Refining a nanobody against a PadR-type protein

The target is a protein from Mycoplasmatota that carries the N-terminal domain of a PadR transcription regulator, and the sequence used here may be just one domain of it. The binder is a 113-residue nanobody.

Target sequence: MNDNKNVIFGDTLRGYTEKIILSILSNEDLYGYKINKIIETRTNHSLIFNEATLYTTFQRLEKFGYITSYWVKNDNLPKKKYYAITKEGVSFLANCKFEWKRTKELIDLFL

Starting nanobody: QVQLVESGGGLVQPGRSLRLSCAASGYGSEYLTKAWYRQAPGKQRELVASISYAGSTKYADSVKGRFTISRDNGKNTVYLQMNSLKPEDTAVYYCNVGRGAYWGQGTQVTVSS

Co-folded model of the target and the binder:
Amino acid sequence: MNDNKNVIFGDTLRGYTEKIILSILSNEDLYGYKINKIIETRTNHSLIFNEATLYTTFQRLEKFGYITSYWVKNDNLPKKKYYAITKEGVSFLANCKFEWKRTKELIDLFL
Amino acid sequence: QVQLVESGGGLVQPGRSLRLSCAASGYGSEYLTKAWYRQAPGKQRELVASISYAGSTKYADSVKGRFTISRDNGKNTVYLQMNSLKPEDTAVYYCNVGRGAYWGQGTQVTVSS
Repeated sequence: MNDNKNVIFGDTLRGYTEKIILSILSNEDLYGYKINKIIETRTNHSLIFNEATLYTTFQRLEKFGYITSYWVKNDNLPKKKYYAITKEGVSFLANCKFEWKRTKELIDLFL
Repeated sequence: QVQLVESGGGLVQPGRSLRLSCAASGYGSEYLTKAWYRQAPGKQRELVASISYAGSTKYADSVKGRFTISRDNGKNTVYLQMNSLKPEDTAVYYCNVGRGAYWGQGTQVTVSS
């Protein structure tokens, strides 16, 4: 039974939204809707963020200098705001990956 | 505003190599995804290769193994090394920055014996 793998606890994932977004943006510049679609698809629909949560997270990441944004004009559609990871964002993500690996190794000793 | 300066196009024989360069300038442009597109006569413009700030690359199937995209983030410049050129690589090559936000003027690459 894998039911516990599909349960998303608010506090369990609260601190990881930034890291997930940075990881996605390290592969390509994207706009908010596409970022959410990638998260949804990669997690097999186990994790879907509402737009307010994503927008707040983008604002925080940009305030800290981990991402930057720019507008892309679409033909007959409103402009889309794209996000790109910065040098500081790449460095922060690298540290996050190291800390996650260490954390997983420690927790795996008991679970 | 982002400005793009392209170079490196020309006429070459099949089997030879060319290197395209595109220097970008403008606040924040160094972080944006950079790409090369090409448009052959009678065909639609197609993505050739792209590279993110962190170095993640994508290639069109027709150029895999022959072309290499790279970027120098310190110079805010993207390169396309084109090896083993074939007549079907003949096209106008366009530098693109910011996923369609900014385009270069295009540079002609012609591969002919």

The site on the target takes in a helix end and loop from Ser26 to Asp29, strand residues including Thr68, Tyr70 and Tyr82, and the stretch from Thr86 to Val90 that leads into another helix. Nanobody residues are numbered sequentially along the chain, without an antibody numbering scheme.

All structures and outcomes here are computed predictions that no experiment has verified. Each trial makes a substitution in the parent, meaning the best design so far, and is judged against it.

Trial 1 is p.Ala101Gln in CDR3, where the alanine only grazes the target's Tyr70, Trp71 and Val72. Engineered into the parent, the substitution is predicted to loosen binding greatly. The variant has no reliable bound arrangement, perhaps because a long polar side chain cannot fit against this strand. Ala101 stays.

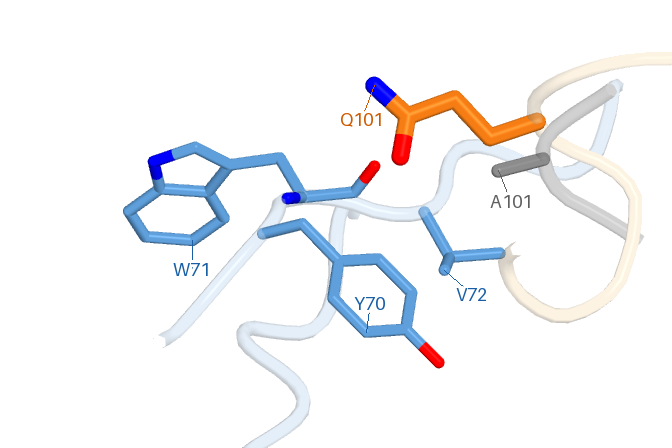
The site of p.Ala101Gln near Tyr70, Trp71 and Val72, with the old side chain in gray, the new one in orange and target residues in blue. Dashes in these pictures mark polar contacts in a single prediction; some don't hold up in repeat predictions, and the text doesn't count them.

Trial 2 is p.Ser56Thr in CDR2, where the serine rests against the target's Asn27. The variant's predicted grip is looser than before. Its placement on the target is uncertain, so the contacts cannot show why one extra methyl group matters in this parent. The serine is kept.

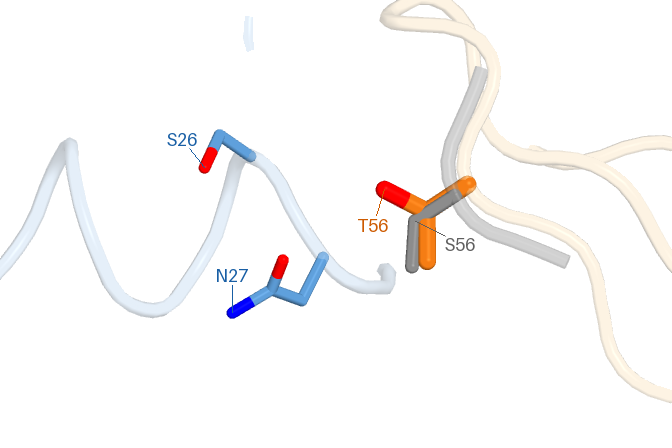
Position 56 in p.Ser56Thr, with the target's Ser26 and Asn27.

Trial 3, p.Tyr31Lys, replaces a CDR1 ring that lies against the target's Thr68, Thr86 and Lys87. Once lysine is in the sequence, affinity is expected to be far lower. No convincing complex emerges. A flexible chain probably cannot cover the surface that the ring does, and its positive charge would sit near Lys87. The parent is unchanged.

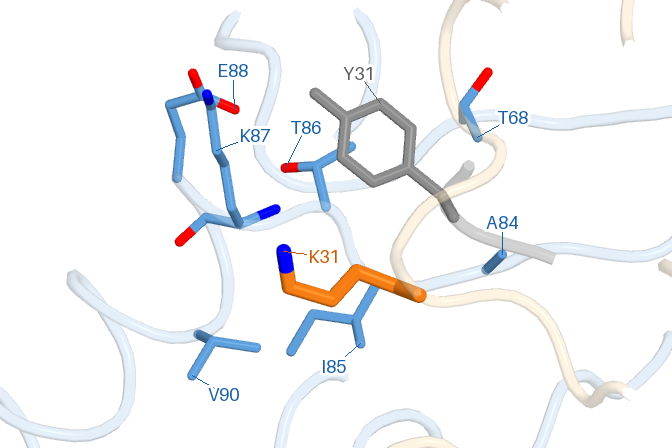
The p.Tyr31Lys substitution among target residues including Thr68, Thr86 and Lys87.

Trial 4 is p.Thr33Asn. This CDR1 threonine packs against the target's Asp29 and makes hydrogen bonds with it that involve both backbones. In a word, the prediction is worse, and by a wide margin. The variant cannot be placed with confidence. Asparagine can also form hydrogen bonds, but it reaches farther and may crowd this close approach to the target's loop. Thr33 remains.

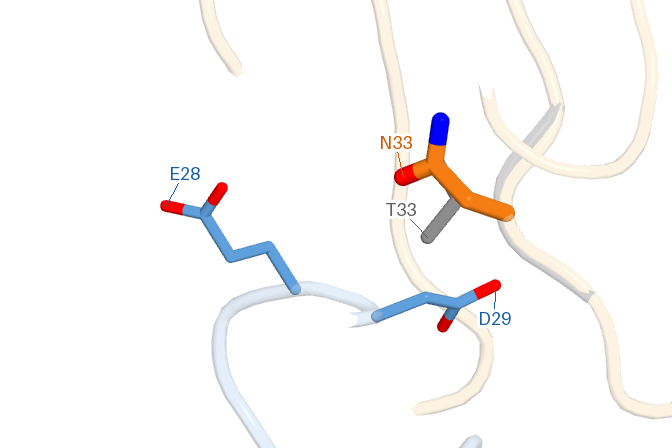
The p.Thr33Asn variant laid onto the parent's pose, beside the target's Glu28 and Asp29.

Trial 5, p.Tyr53Met, changes a CDR2 residue that leans on the target's Thr86, Lys87 and Val90. Predicted binding under this substitution is impaired, and the way the variant sits is unresolved. Methionine is hydrophobic, but it lacks the rigid, flat face that seems to suit this patch. The tyrosine is retained.

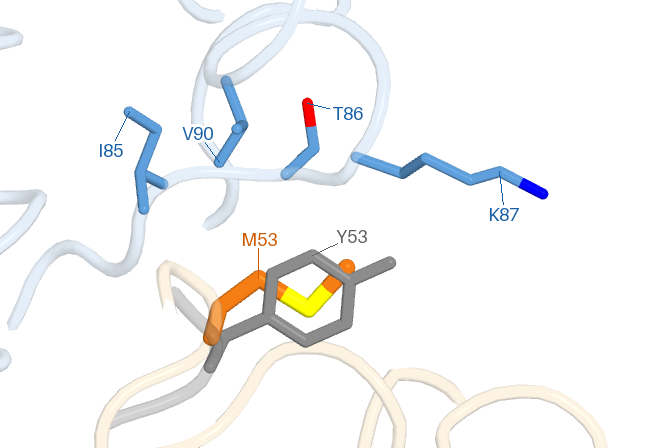
The p.Tyr53Met substitution, with the target's Ile85, Thr86, Lys87 and Val90.

Trial 6 is p.Leu32Phe in CDR1, where the leucine packs against the target's Tyr70. Built into the parent, it tightens predicted binding greatly. Phenylalanine meets the same tyrosine, plausibly covering more of its ring. Elsewhere, the binder's Ser56 gains a hydrogen bond to the target's Asn27, while the binder's Arg99 stops packing on Asp29, which suggests a small resettling of the interface. This variant becomes the parent.

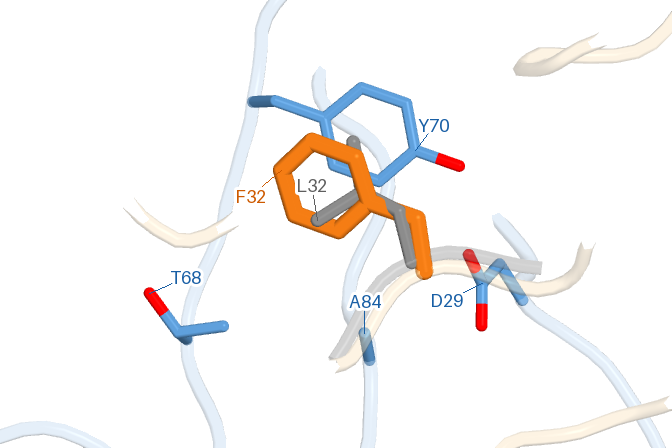
The p.Leu32Phe substitution, with the target's Asp29, Thr68, Tyr70 and Ala84.

Trial 7, p.Phe32Met, exchanges that ring on the target's Tyr70 for a flexible chain. The modelled grip is about as tight as before. Methionine also packs on Tyr70, and the binder's Arg99 regains its packing against Asp29. Aromaticity therefore appears optional here. What both residues may offer over leucine is a longer nonpolar reach. With no clear gain, Phe32 stays.

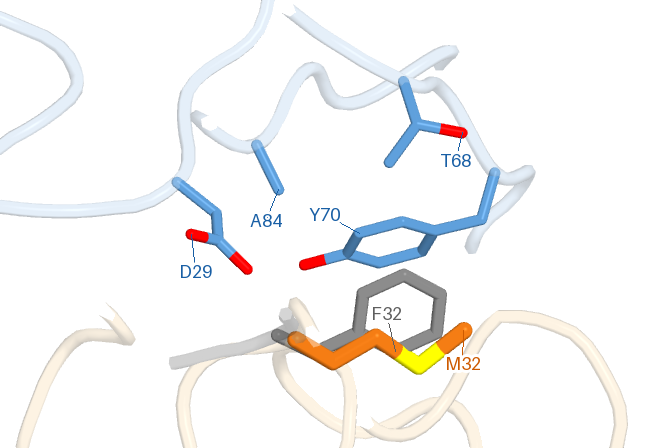
The p.Phe32Met substitution beside the target's Tyr70, with Asp29, Thr68 and Ala84 also drawn.

Trial 8 is p.Gly98Ile in CDR3, where the glycine makes only glancing contact with the target's Tyr70 and Val72. With isoleucine in place, computed affinity is much lower. The new side chain finds no lasting contact with the target. Glycine allows backbone angles that a branched residue resists, so the loop may need it to hold its shape. The substitution is dropped.

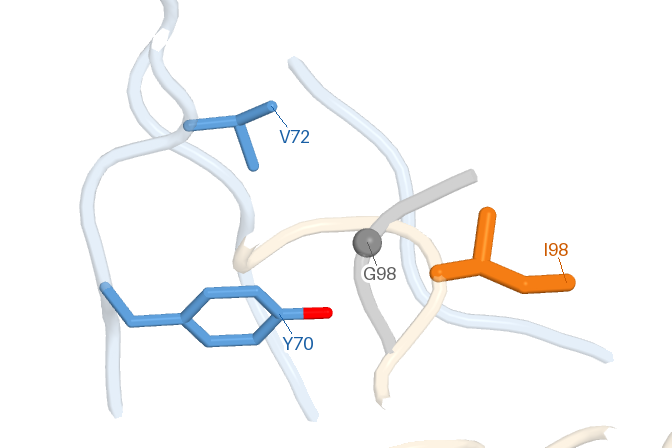
The p.Gly98Ile substitution near the target's Tyr70 and Val72.

Trial 9, p.Tyr31Asp, returns to the binder's ring on the target's Thr68, Thr86 and Lys87. The one-word prediction is worse, and greatly so. No dependable complex forms, even though aspartate could in principle pair with Lys87. Since both charges fare badly here, the lost ring surface is a likelier cause than the sign of the charge. Tyr31 is kept.

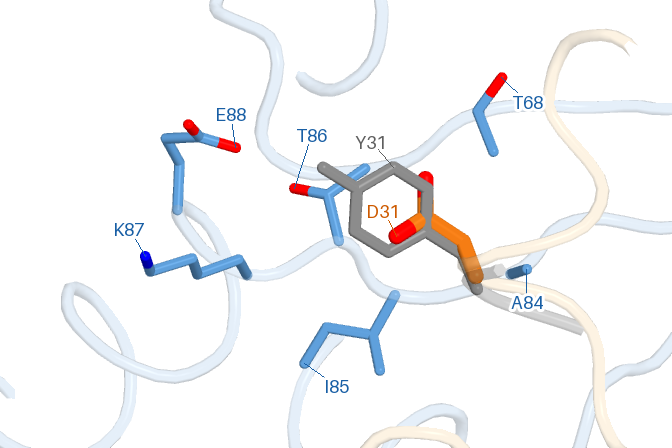
The p.Tyr31Asp substitution, with target residues including Thr68, Thr86, Lys87 and Glu88.

Trial 10 is p.Tyr53His, which puts a smaller ring where the tyrosine touches the target's Thr86, Lys87 and Val90. Binding is predicted to be impaired. Histidine leaves that patch and hydrogen bonds to the backbone of the target's Ser26. CDR1 shifts too: Tyr31 trades the target's Thr68 for Ile85 and Val90, Phe32 picks up Thr68, and Thr33 loses its packing and one hydrogen bond with Asp29. The new contacts apparently do not repay those losses, and the parent stands.

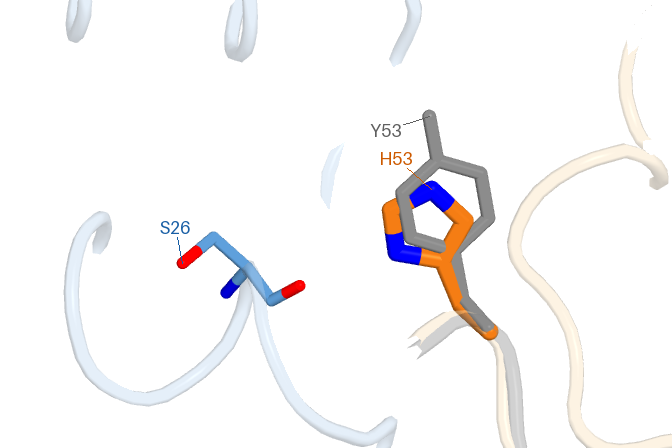
The p.Tyr53His substitution and the target's Ser26, with the parent laid onto the variant's pose.

Trial 11 is p.Arg99Val. This CDR3 arginine forms a salt bridge with the target's Glu28 and packs on Tyr82. Introduced into the parent, the substitution tightens modelled binding. Valine gives up the salt bridge, keeps the Tyr82 contact and makes a hydrogen bond from its backbone to the target's Tyr70. An exposed salt bridge is often worth little, and a compact side chain may let the loop settle closer. Val99 is carried forward.

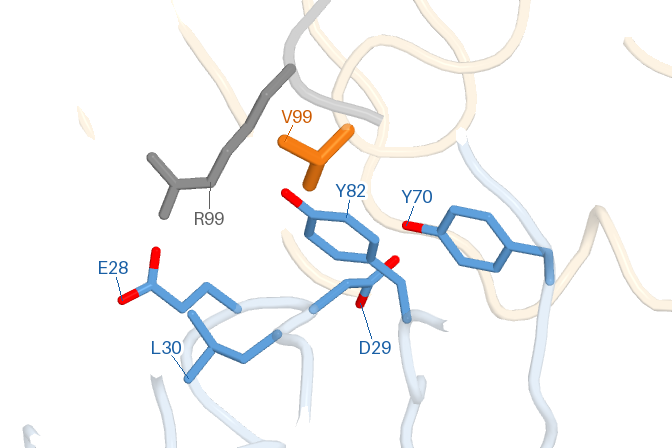
The p.Arg99Val substitution, with the target's Glu28, Asp29, Leu30, Tyr70 and Tyr82.

Trial 12 tries p.Ser56Thr in the current parent, whose serine both packs against and hydrogen bonds to the target's Asn27. The predicted grip is essentially no tighter or looser than before. Threonine keeps both contacts, as its shared hydroxyl group allows. The contrast with trial 2 shows that a substitution's effect can depend on the rest of the binder. Ser56 remains.

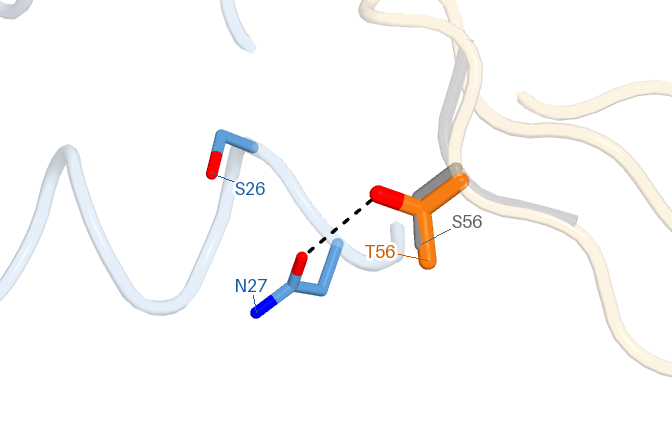
The p.Ser56Thr substitution in the parent carrying Phe32 and Val99, beside the target's Ser26 and Asn27.

Trial 13 is p.Ser52Asp in CDR2. The serine hydrogen bonds to the backbone of the target's Ser26 and packs on Asn27. Once aspartate is present, expected affinity is far lower. It still packs on Asn27 but bonds to the backbone of Asn27 and Glu28 instead, and the binder's Ser56 loses its hydrogen bond to Asn27. A negative charge so near Glu28 and Asp29 is probably costly. The serine stays.

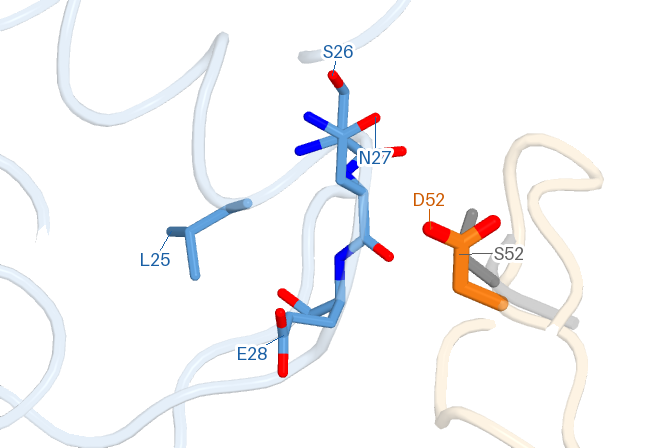
The p.Ser52Asp substitution against the target's Leu25, Ser26, Asn27 and Glu28.

Trial 14, p.Thr33Ala, removes the hydroxyl from the binder residue that packs and hydrogen bonds against the target's Asp29. Summed up in a word, the prediction is better. Alanine retains the packing and the hydrogen bond from its own backbone, while the other hydrogen bonds disappear. Taken with the asparagine result, this suggests that a small, close fit matters more here than side-chain polarity. Ala33 joins the parent.

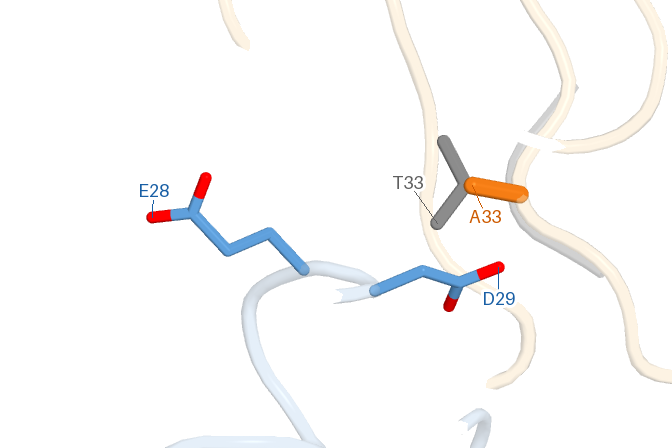
The p.Thr33Ala substitution next to the target's Glu28 and Asp29.

Trial 15 is p.Tyr53Trp, which enlarges the binder's ring on the target's Thr86, Lys87 and Val90. Computed binding under this substitution is impaired. Tryptophan touches the same residues, so the contacts do not explain the loss. Alongside methionine and histidine, it hints that tyrosine's particular size and shape suit the patch. Tyr53 is kept.

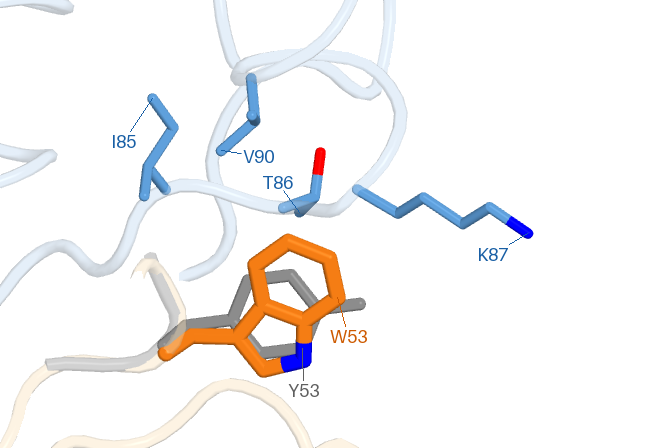
The p.Tyr53Trp substitution, with the target's Ile85, Thr86, Lys87 and Val90.

Trial 16 is p.Val99Glu. In this parent, the valine packs on the target's Asp29 and Tyr82, and its backbone bonds to Tyr70. Engineered in, glutamate is predicted to loosen binding sharply, and no trustworthy bound structure results. Repulsion from the target's acidic Glu28 and Asp29 is a likely cause, since positive and neutral residues both do better here. Val99 stays.

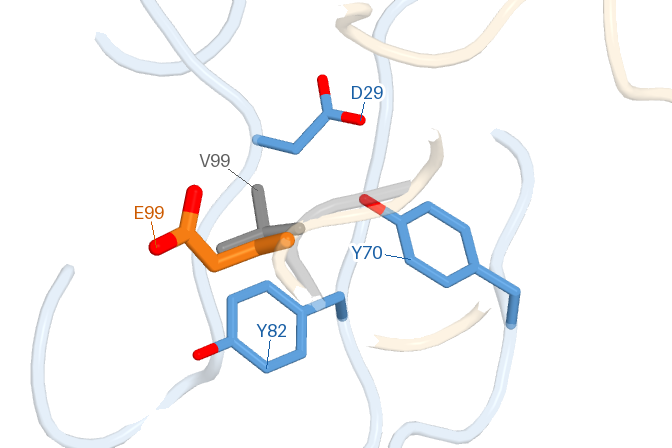
The p.Val99Glu variant laid onto the parent's pose, with the target's Asp29, Tyr70 and Tyr82.

The best design overall is p.Leu32Phe + p.Thr33Ala + p.Arg99Val. It is predicted to bind far better than the starting nanobody, and its interface is modelled with confidence.

Final nanobody: QVQLVESGGGLVQPGRSLRLSCAASGYGSEYFAKAWYRQAPGKQRELVASISYAGSTKYADSVKGRFTISRDNGKNTVYLQMNSLKPEDTAVYYCNVGVGAYWGQGTQVTVSS

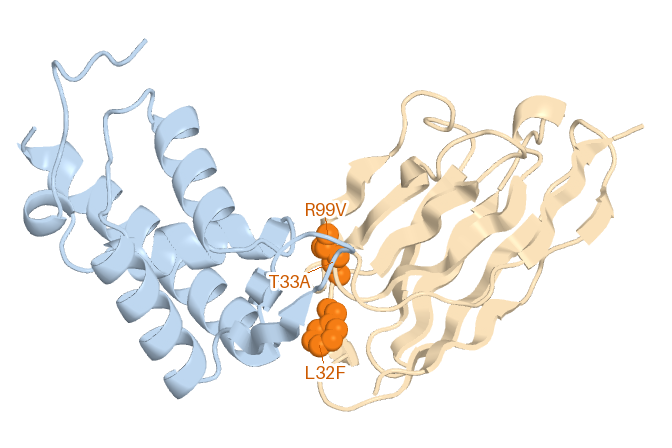
The whole final complex, with the target in pale blue, the binder in pale orange and the side chains that differ from the start as orange spheres.

Against this target, the predictions favor tyrosines at binder positions 31 and 53 to cover the surface around the target's Thr86 and Lys87, and phenylalanine or methionine at 32 against Tyr70. They favor a small residue at 33, whose backbone bonds to Asp29, and a compact nonpolar one at 99, packing on Tyr82 with its backbone bonded to Tyr70. Near the target's Ser26 and Asn27, they favor serine at 52 and a small hydroxyl-bearing residue at 56. The binder's Ala54 on Ser26 and its Lys58 salt bridge to Glu28 complete the interface, though neither is varied here.

The predictions argue against acidic residues at 52 and 99, which face the target's acidic loop, against either charge at 31, and against methionine, histidine or tryptophan at 53. They also discourage added bulk at 33, 98 and 101, where the small residues appear to allow a close fit.